Substitutions in a minibinder against an ArsR family transcriptional regulator

The target was an ArsR family transcriptional regulator from Verrucomicrobiota, or possibly one domain of that protein. The site was largely helical and combined hydrophobic side chains with polar and charged ones. All structures and outcomes described here were predicted by computation, and none came from an experiment.

Target sequence: MTTAKIDLFTDKQVELSRFARSLSHPARIAIVGLLQESEKMSCSEIVEALPLAQATVSQHLKALRESGLVSGESCGTQVCYSLVPDQIRDFCSEFRKMLGQ

Starting binder sequence: SLSAEELLAALYYILMRKYPKSPEERKERREFLKEMYGIPPDDDEGQEKAAERFKKIYEEIMKRVN

Structure prediction before any mutation:
Amino acid sequence: MTTAKIDLFTDKQVELSRFARSLSHPARIAIVGLLQESEKMSCSEIVEALPLAQATVSQHLKALRESGLVSGESCGTQVCYSLVPDQIRDFCSEFRKMLGQ
Amino acid sequence: SLSAEELLAALYYILMRKYPKSPEERKERREFLKEMYGIPPDDDEGQEKAAERFKKIYEEIMKRVN
């Protein structure tokens, strides 16, 4: 590893940092907020609710799904997205502990 | 990008805005605020002020969506 940060951090700290980076985007927070309110939405429904282009929404949904914070399933010819709320709750709890709060 | 405080406040607001529909949900919200932000569950004013502050932080973040 080319940086000293790898030797200074536990596996849990690295994981929490990765989740924080994935969520530290206003657009991604907006998507998470919509999915909490509506519980399940397609990409096109999210695009209609936000001031974002479809490609931008799709990119953010991919990132949220890869991080485990959003799940997707088939609904007809589309993919519908929903939150994995236990993951978000666990992140909030651990991230606050890491910050010494 | 978001500061750590902004991220936690926004996520709390998102997760907890459904919770005060029943006595069980209200208790869970208060324990969550105690666990996450150290606000005593029996501090009604503190609990309300925190929820309002987090709502305001969330609303400011939403203005930055682009």

The binder had 66 residues and three helices. Its first helix lay against target residues including Leu23, Gln36, Ile88, Phe91, Cys92 and Phe95. The second met target Arg89, Cys92 and Arg96, and the third met target Pro26, Ile29 and Ala30. Each design was made from, and compared with, the best sequence up to that point, called the parent sequence.

1. Binder Leu2 was changed to Phe and Tyr58 to Trp. Leu2, in the N-terminal loop, had touched target Ser24, Pro26 and Ile29, and Tyr58, in the third helix, also met Ile29. The pair was predicted to destabilize the complex severely and was discarded. No reliable binding arrangement emerged. Two enlarged side chains may have crowded target Ile29, although their effects were not separated.

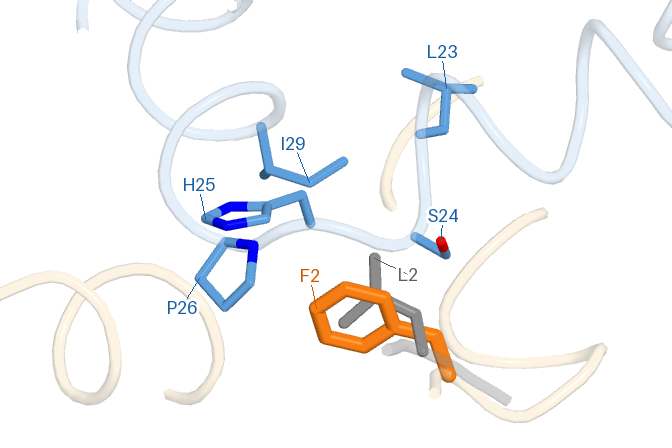
Binder Leu2 to Phe is shown with target Leu23, Ser24, His25, Pro26 and Ile29, with the old side chain gray, the new one orange and the target residues blue. Dashes in these pictures mark polar contacts in a single prediction; a bond that most other predictions lack is treated as absent in the text.

2. This design combined Met36 to Asn in the binder's second helix with Ile61 to Trp in its third. Met36 had rested against target Cys92 and Arg96, with a backbone hydrogen bond to the latter, while Ile61 touched target Pro26. The design came out far behind in the prediction and was dropped. The binder could not be placed with confidence. Lost methionine packing or a bulky indole beside target Pro26 could have been responsible.

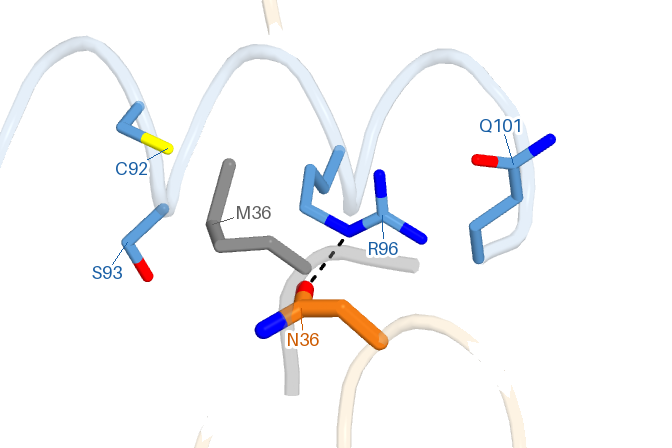
Binder Met36 to Asn is shown with target Cys92, Ser93, Arg96 and Gln101.

3. Binder Met62, which contacted target Ile29 and Ala30 from the third helix, was changed to Leu. The substitution was predicted to be beneficial and entered the parent sequence. Leu62 kept only the contact with Ala30, while neighboring binder Ile61 gained one with Ile29. The shorter, less flexible leucine may have let the helix settle more favorably on this nonpolar patch.

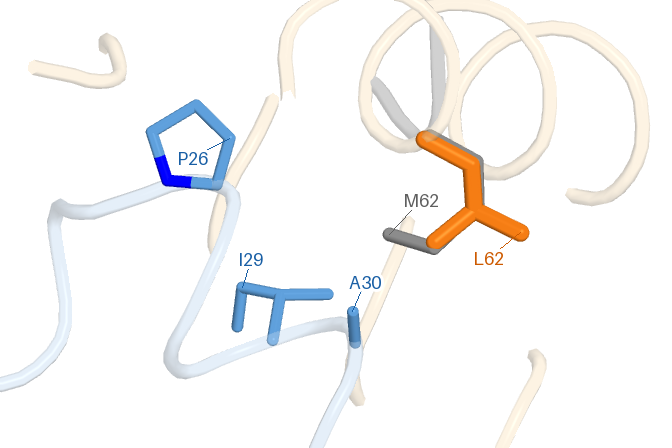
Binder Met62 to Leu is shown with target Pro26, Ile29 and Ala30.

4. In the second helix, binder Tyr37 was changed to Leu. The tyrosine had lain against target Arg96. By the model, this design was much less likely to bind, and the parent sequence was retained. Leu37 had no consistent contact with the target. The interface also shifted: binder Ala4, Leu7 and Leu8 lost contacts with target Phe95, Phe91 and Cys92, respectively, while binder Leu2, Leu15 and Glu35 gained others. In this sequence, removing the ring may have disturbed how the first helix was seated.

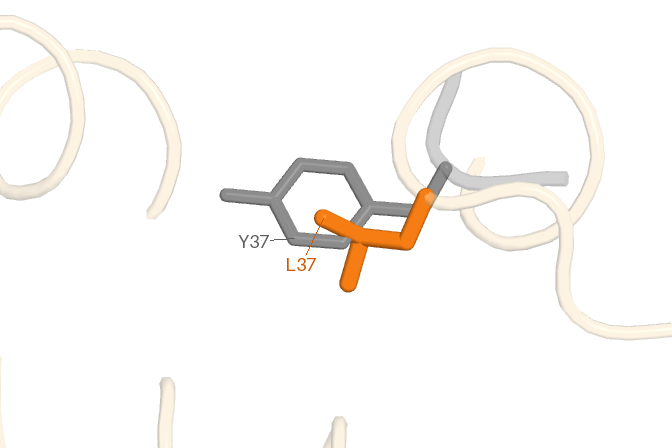
Binder Tyr37 to Leu is shown with the old binder laid onto the new pose and no target residue close enough to draw.

5. Three binder substitutions were made together: Leu7 to Pro and Leu15 to Val in the first helix, and Phe32 to Leu in the second. Leu7 had touched target Ala20, Leu23 and Phe91, Leu15 had met target Ile88 and Arg89, and Phe32 had also met Arg89. The combination was predicted to be strongly deleterious and was not kept. Pro7 reached only Leu23, Val15 kept both partners, and Leu32 made no lasting contact. Proline lacks the amide hydrogen used in helical hydrogen bonds, which made it a plausible cause, but it was not tested alone.

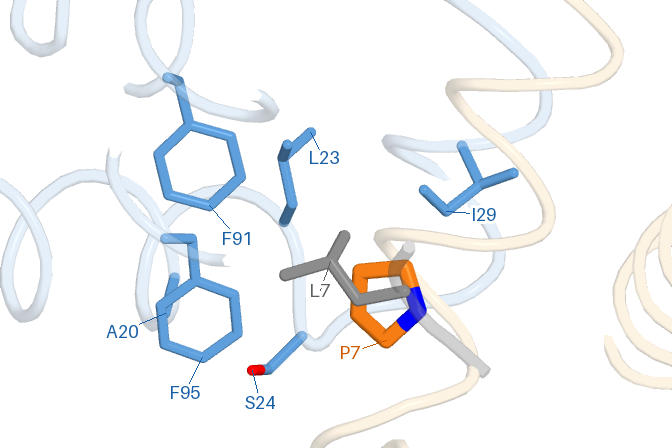
Binder Leu7 to Pro is shown with target residues including Ala20, Leu23, Phe91 and Phe95.

6. Binder Met36 was changed to Asp and Tyr37 to Leu. Met36 had contacted target Cys92 and Ser93 and made a backbone hydrogen bond to target Arg96, which Tyr37 also touched. The pair came out ahead in the prediction, and both substitutions were carried forward. Asp36 kept the backbone bond and formed a salt bridge with target Arg89, while Leu37 lay against Arg96. A negative charge probably suited this arginine-bearing surface. Since Leu37 alone had fared poorly in design 4, Asp36 appeared either to outweigh its cost or to change how it fitted.

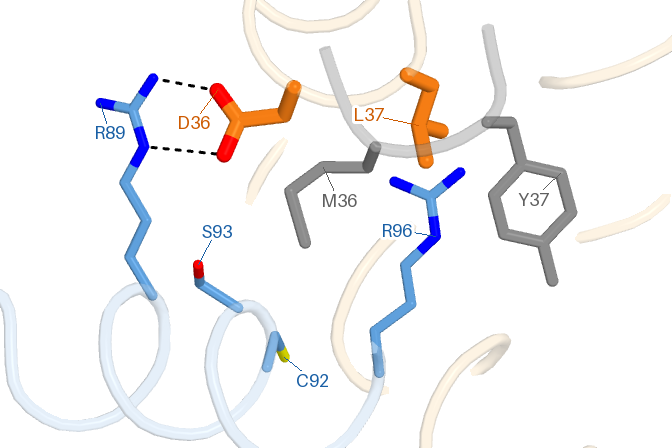
Binder Met36 to Asp and Tyr37 to Leu are shown with target Arg89, Cys92, Ser93 and Arg96.

7. Binder Phe32, which touched target Arg89, was changed to Ala, and binder Leu62, which touched target Ala30, to Ile. A large destabilization was predicted, so neither was adopted. The model found no dependable structure for the complex. Alanine removed a ring that could lie along the arginine, and isoleucine moved a branch closer to the helix backbone. Either change might have spoiled the fit.

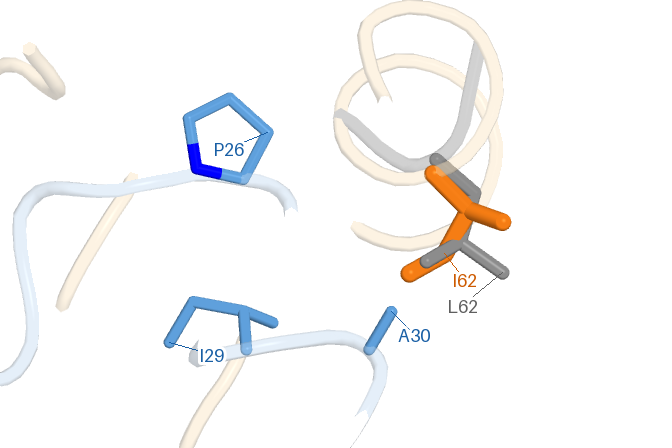
Binder Leu62 to Ile is shown with target Pro26, Ile29 and Ala30.

8. Binder Pro20, in the loop after the first helix, had no persistent target contact and was changed to Gly. The substitution was predicted to stabilize the complex and joined the parent sequence. Gly20 likewise stayed off the target, but nearby binder Arg17 gained a hydrogen bond to target Gln36, and binder Lys18 came to rest against the same residue. A more flexible loop may have allowed the end of the helix to adjust.

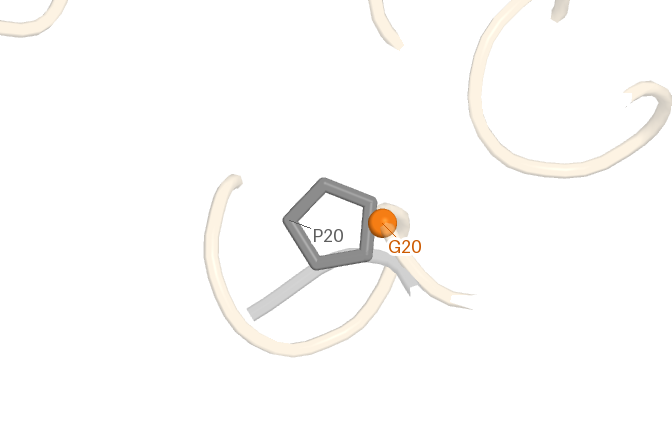
Binder Pro20 to Gly is shown with the old binder superimposed on the new pose and no target residue near enough to draw.

9. Binder Leu15, lying against target Ile88 and Arg89, was changed to Phe. The design fell far behind in the prediction and was set aside. Phe15 touched only Arg89. Binder Tyr12 and Leu37 lost their contacts with target Arg96, and binder Glu35 lost its salt bridge with Arg89. The ring was probably too large for the space beside Ile88 and displaced the surrounding interface.

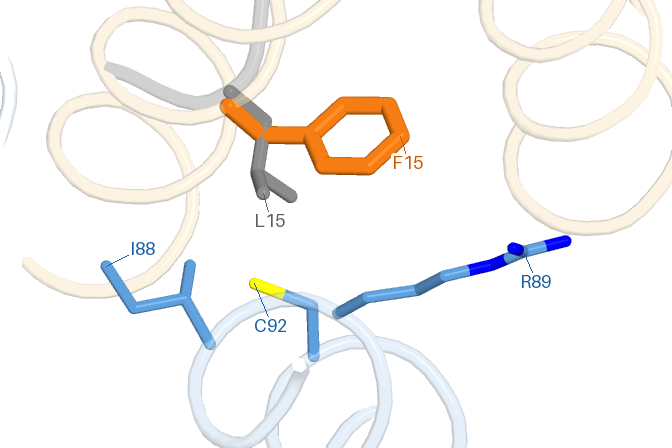
Binder Leu15 to Phe is shown with target Ile88, Arg89 and Cys92.

10. In the first helix, binder Leu8 was changed to Ala. The leucine had spanned target Cys92, Phe95 and Arg96. The model rated this design much less likely to bind, and Leu8 was retained. No trustworthy placement of the binder was obtained. Because alanine is well suited to helices, lost hydrophobic packing was a likelier explanation than a broken helix.

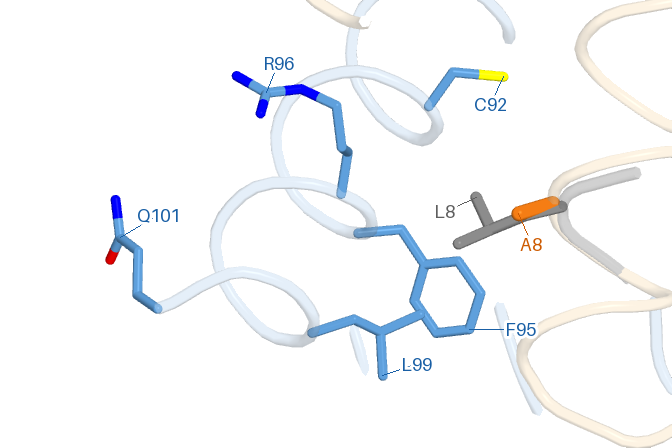
Binder Leu8 to Ala is shown with target residues including Cys92, Phe95, Arg96 and Leu99.

11. Binder Gly46, a third-helix residue with no regular target contact, was changed to Ala. The substitution was predicted to be neutral, leaving the parent sequence unchanged. Ala46 did not engage the target either. Alanine generally favors a helix more than glycine does, but any such advantage apparently mattered little here.

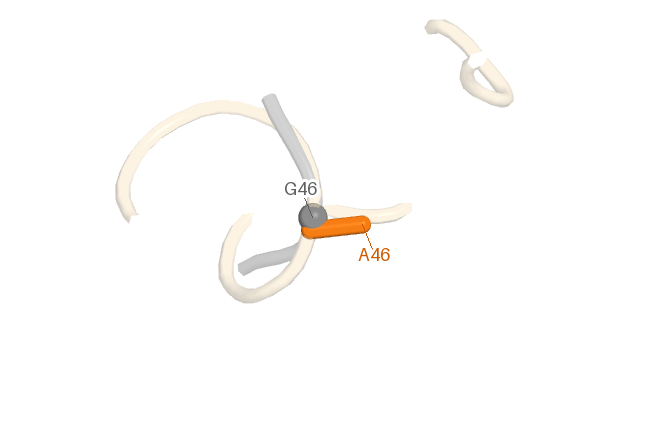
Binder Gly46 to Ala is shown with no target residue close enough to draw.

12. Binder Asp36 was changed to Ser. In the parent sequence at this stage, its only consistent target contact was the backbone hydrogen bond to Arg96. The change was predicted to be highly deleterious and was rejected. Ser36 kept that bond, but binder Tyr12 lost contact with Arg96, and target Arg89 lost both its packing with binder Phe32 and its salt bridge with binder Glu35. The carboxylate may have helped position the two arginines even without a persistent salt bridge of its own.

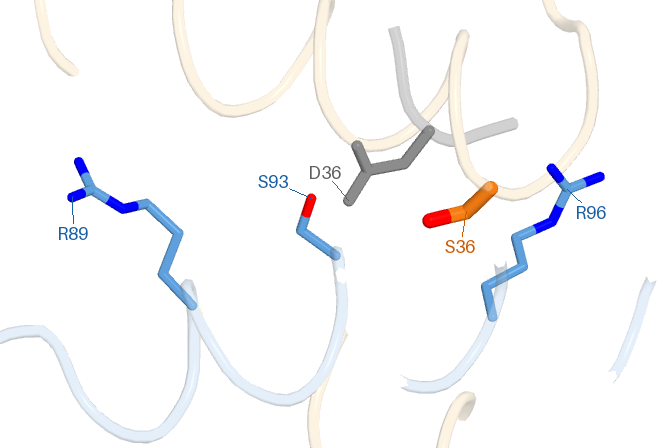
Binder Asp36 to Ser is shown with target Arg89, Ser93 and Arg96.

13. The binder received Ala10 to Ile, Leu37 to Ile and Arg64 to Gln, one substitution in each helix. The original residues had grazed target Ile29, contacted target Arg96 and leaned on target Pro26, respectively. The set was predicted to destabilize the complex greatly and was discarded. The bound structure was too uncertain to assign contacts. Crowding at position 10 was one possibility, but no single substitution could be blamed.

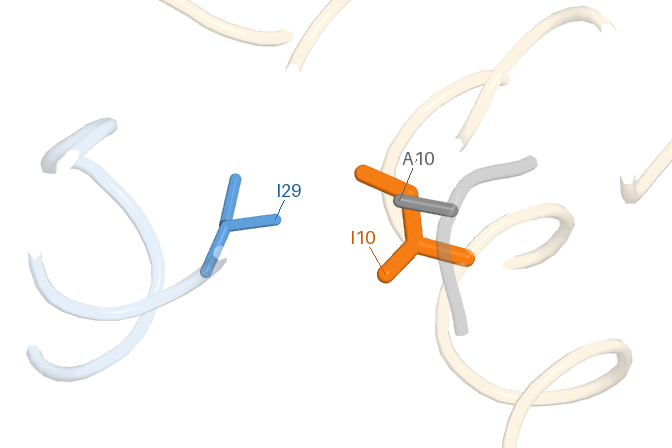
Binder Ala10 to Ile is shown with target Ile29.

14. Binder Leu8, in contact with target Cys92, Phe95 and Arg96, was changed to Ile. The prediction put this design far behind the parent sequence, which was kept. Of the three partners, Ile8 reached only Phe95. Isoleucine matches leucine in size but branches nearer the backbone, so this result and design 10 together suggested that the position needed leucine's shape as well as its bulk.

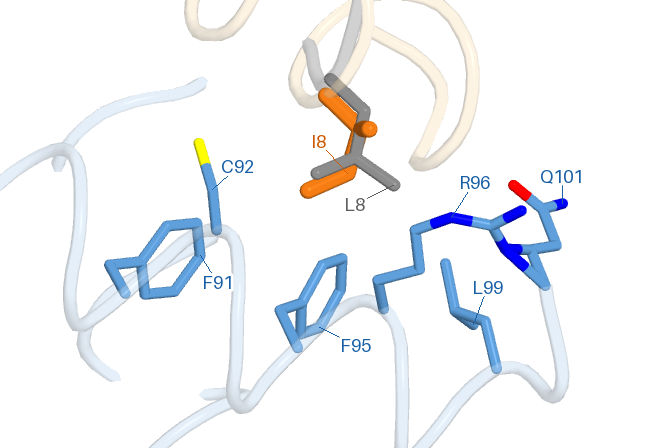
Binder Leu8 to Ile is shown with target residues including Phe91, Cys92, Phe95 and Arg96.

15. The binder's C-terminal Asn66, which only brushed target Pro51 and Leu52, was changed to Gln. By the model, the design was about as likely to bind as before, and it was not adopted. Gln66 made the same marginal contacts. Lengthening an amide side chain at the edge of the site probably altered little.

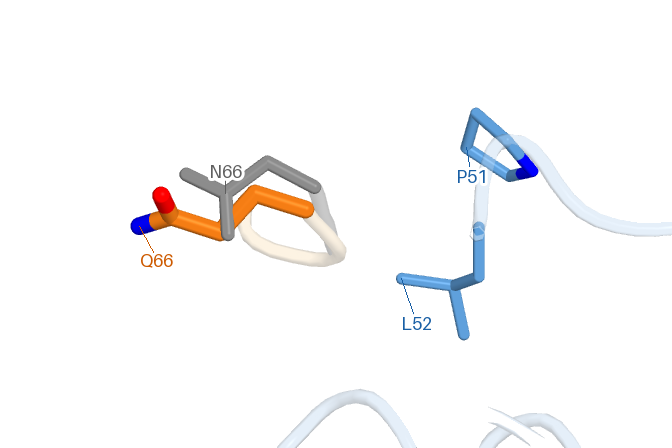
Binder Asn66 to Gln is shown with target Pro51 and Leu52.

16. This design combined binder Lys18 to Leu, Lys49 to Glu and Asn66 to Gln. Lys18, near the end of the first helix, had touched target Gln36. Lys49, in the third helix, had no lasting target contact, and Asn66 skimmed target Pro51 and Leu52. The combination was predicted to be beneficial, and all three substitutions were kept. Leu18 retained Gln36 and also reached target Leu83 and Pro85, while binder Tyr19 gained packing against Pro85 and a hydrogen bond to target Asp86. Binder Leu11 and Ile14 gave up some contacts, and those at positions 49 and 66 were unchanged. Extension onto a nonpolar patch was a plausible explanation, particularly as Gln66 alone had been neutral, but the effects of Leu18 and Glu49 were not separated.

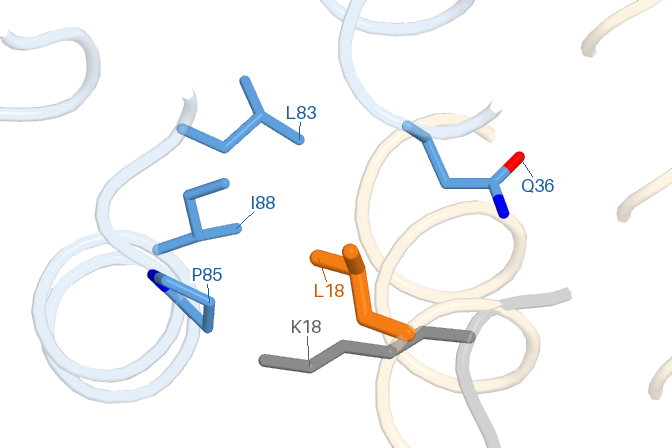
Binder Lys18 to Leu is shown with target Gln36, Leu83, Pro85 and Ile88.

17. Binder Leu11, which met target Phe91 and Cys92 from the middle of the first helix, was changed to Ile. The substitution was predicted to destabilize the complex markedly and was not retained. Ile11 kept Cys92 but lost Phe91, although binder Leu7 gained a contact with target Phe95. As at position 8, branching close to the backbone probably left the side chain poorly shaped for this surface.

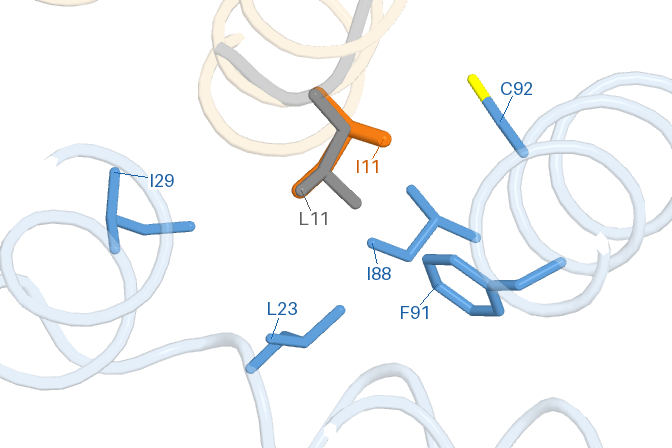
Binder Leu11 to Ile is shown with target Leu23, Ile29, Ile88, Phe91 and Cys92.

The best sequence overall was design 16, which carried Lys18 to Leu, Pro20 to Gly, Met36 to Asp, Tyr37 to Leu, Lys49 to Glu, Met62 to Leu and Asn66 to Gln. It came out far ahead of the starting binder in the prediction, and its interface was modelled with confidence.

Final binder sequence: SLSAEELLAALYYILMRLYGKSPEERKERREFLKEDLGIPPDDDEGQEEAAERFKKIYEEILKRVQ

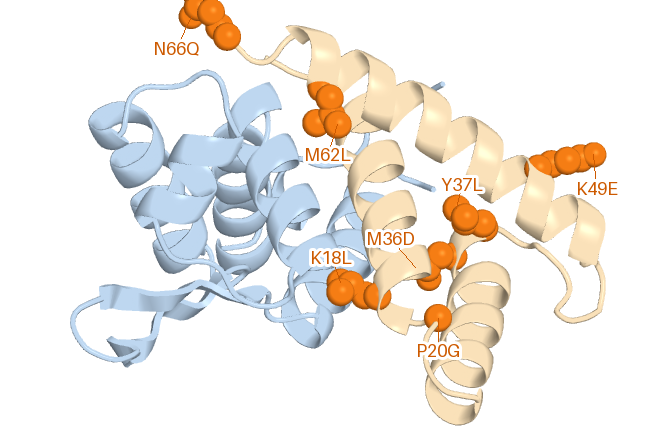
The whole final complex is shown with the target pale blue, the binder pale orange and the side chains that differ from the start as orange spheres.

Overall, the predictions favored a first helix that presented leucines at binder positions 7, 8, 11 and 15 to the hydrophobic surface formed by target Leu23, Ile88, Phe91, Cys92 and Phe95. The best design extended this row with Leu18 and Tyr19 toward target Leu83, Pro85 and Asp86, followed by a flexible glycine at position 20. Target Arg89 and Arg96 were best matched by a second helix bearing aromatic Phe32 and acidic Glu35 and Asp36. The patch around target Pro26, Ile29 and Ala30 was covered by largely nonpolar binder residues, including Leu2, Tyr58, Ile61, Leu62 and Val65, with leucine preferred to methionine at position 62.

The predictions disfavored shrinking binder Leu8, replacing Leu8 or Leu11 with isoleucine, enlarging Leu15 to phenylalanine, exchanging Asp36 for uncharged serine, and introducing Leu37 without Asp36. Proline within the first helix and larger aromatic residues facing target Pro26 and Ile29 also appeared best avoided, although these were tested only alongside other substitutions.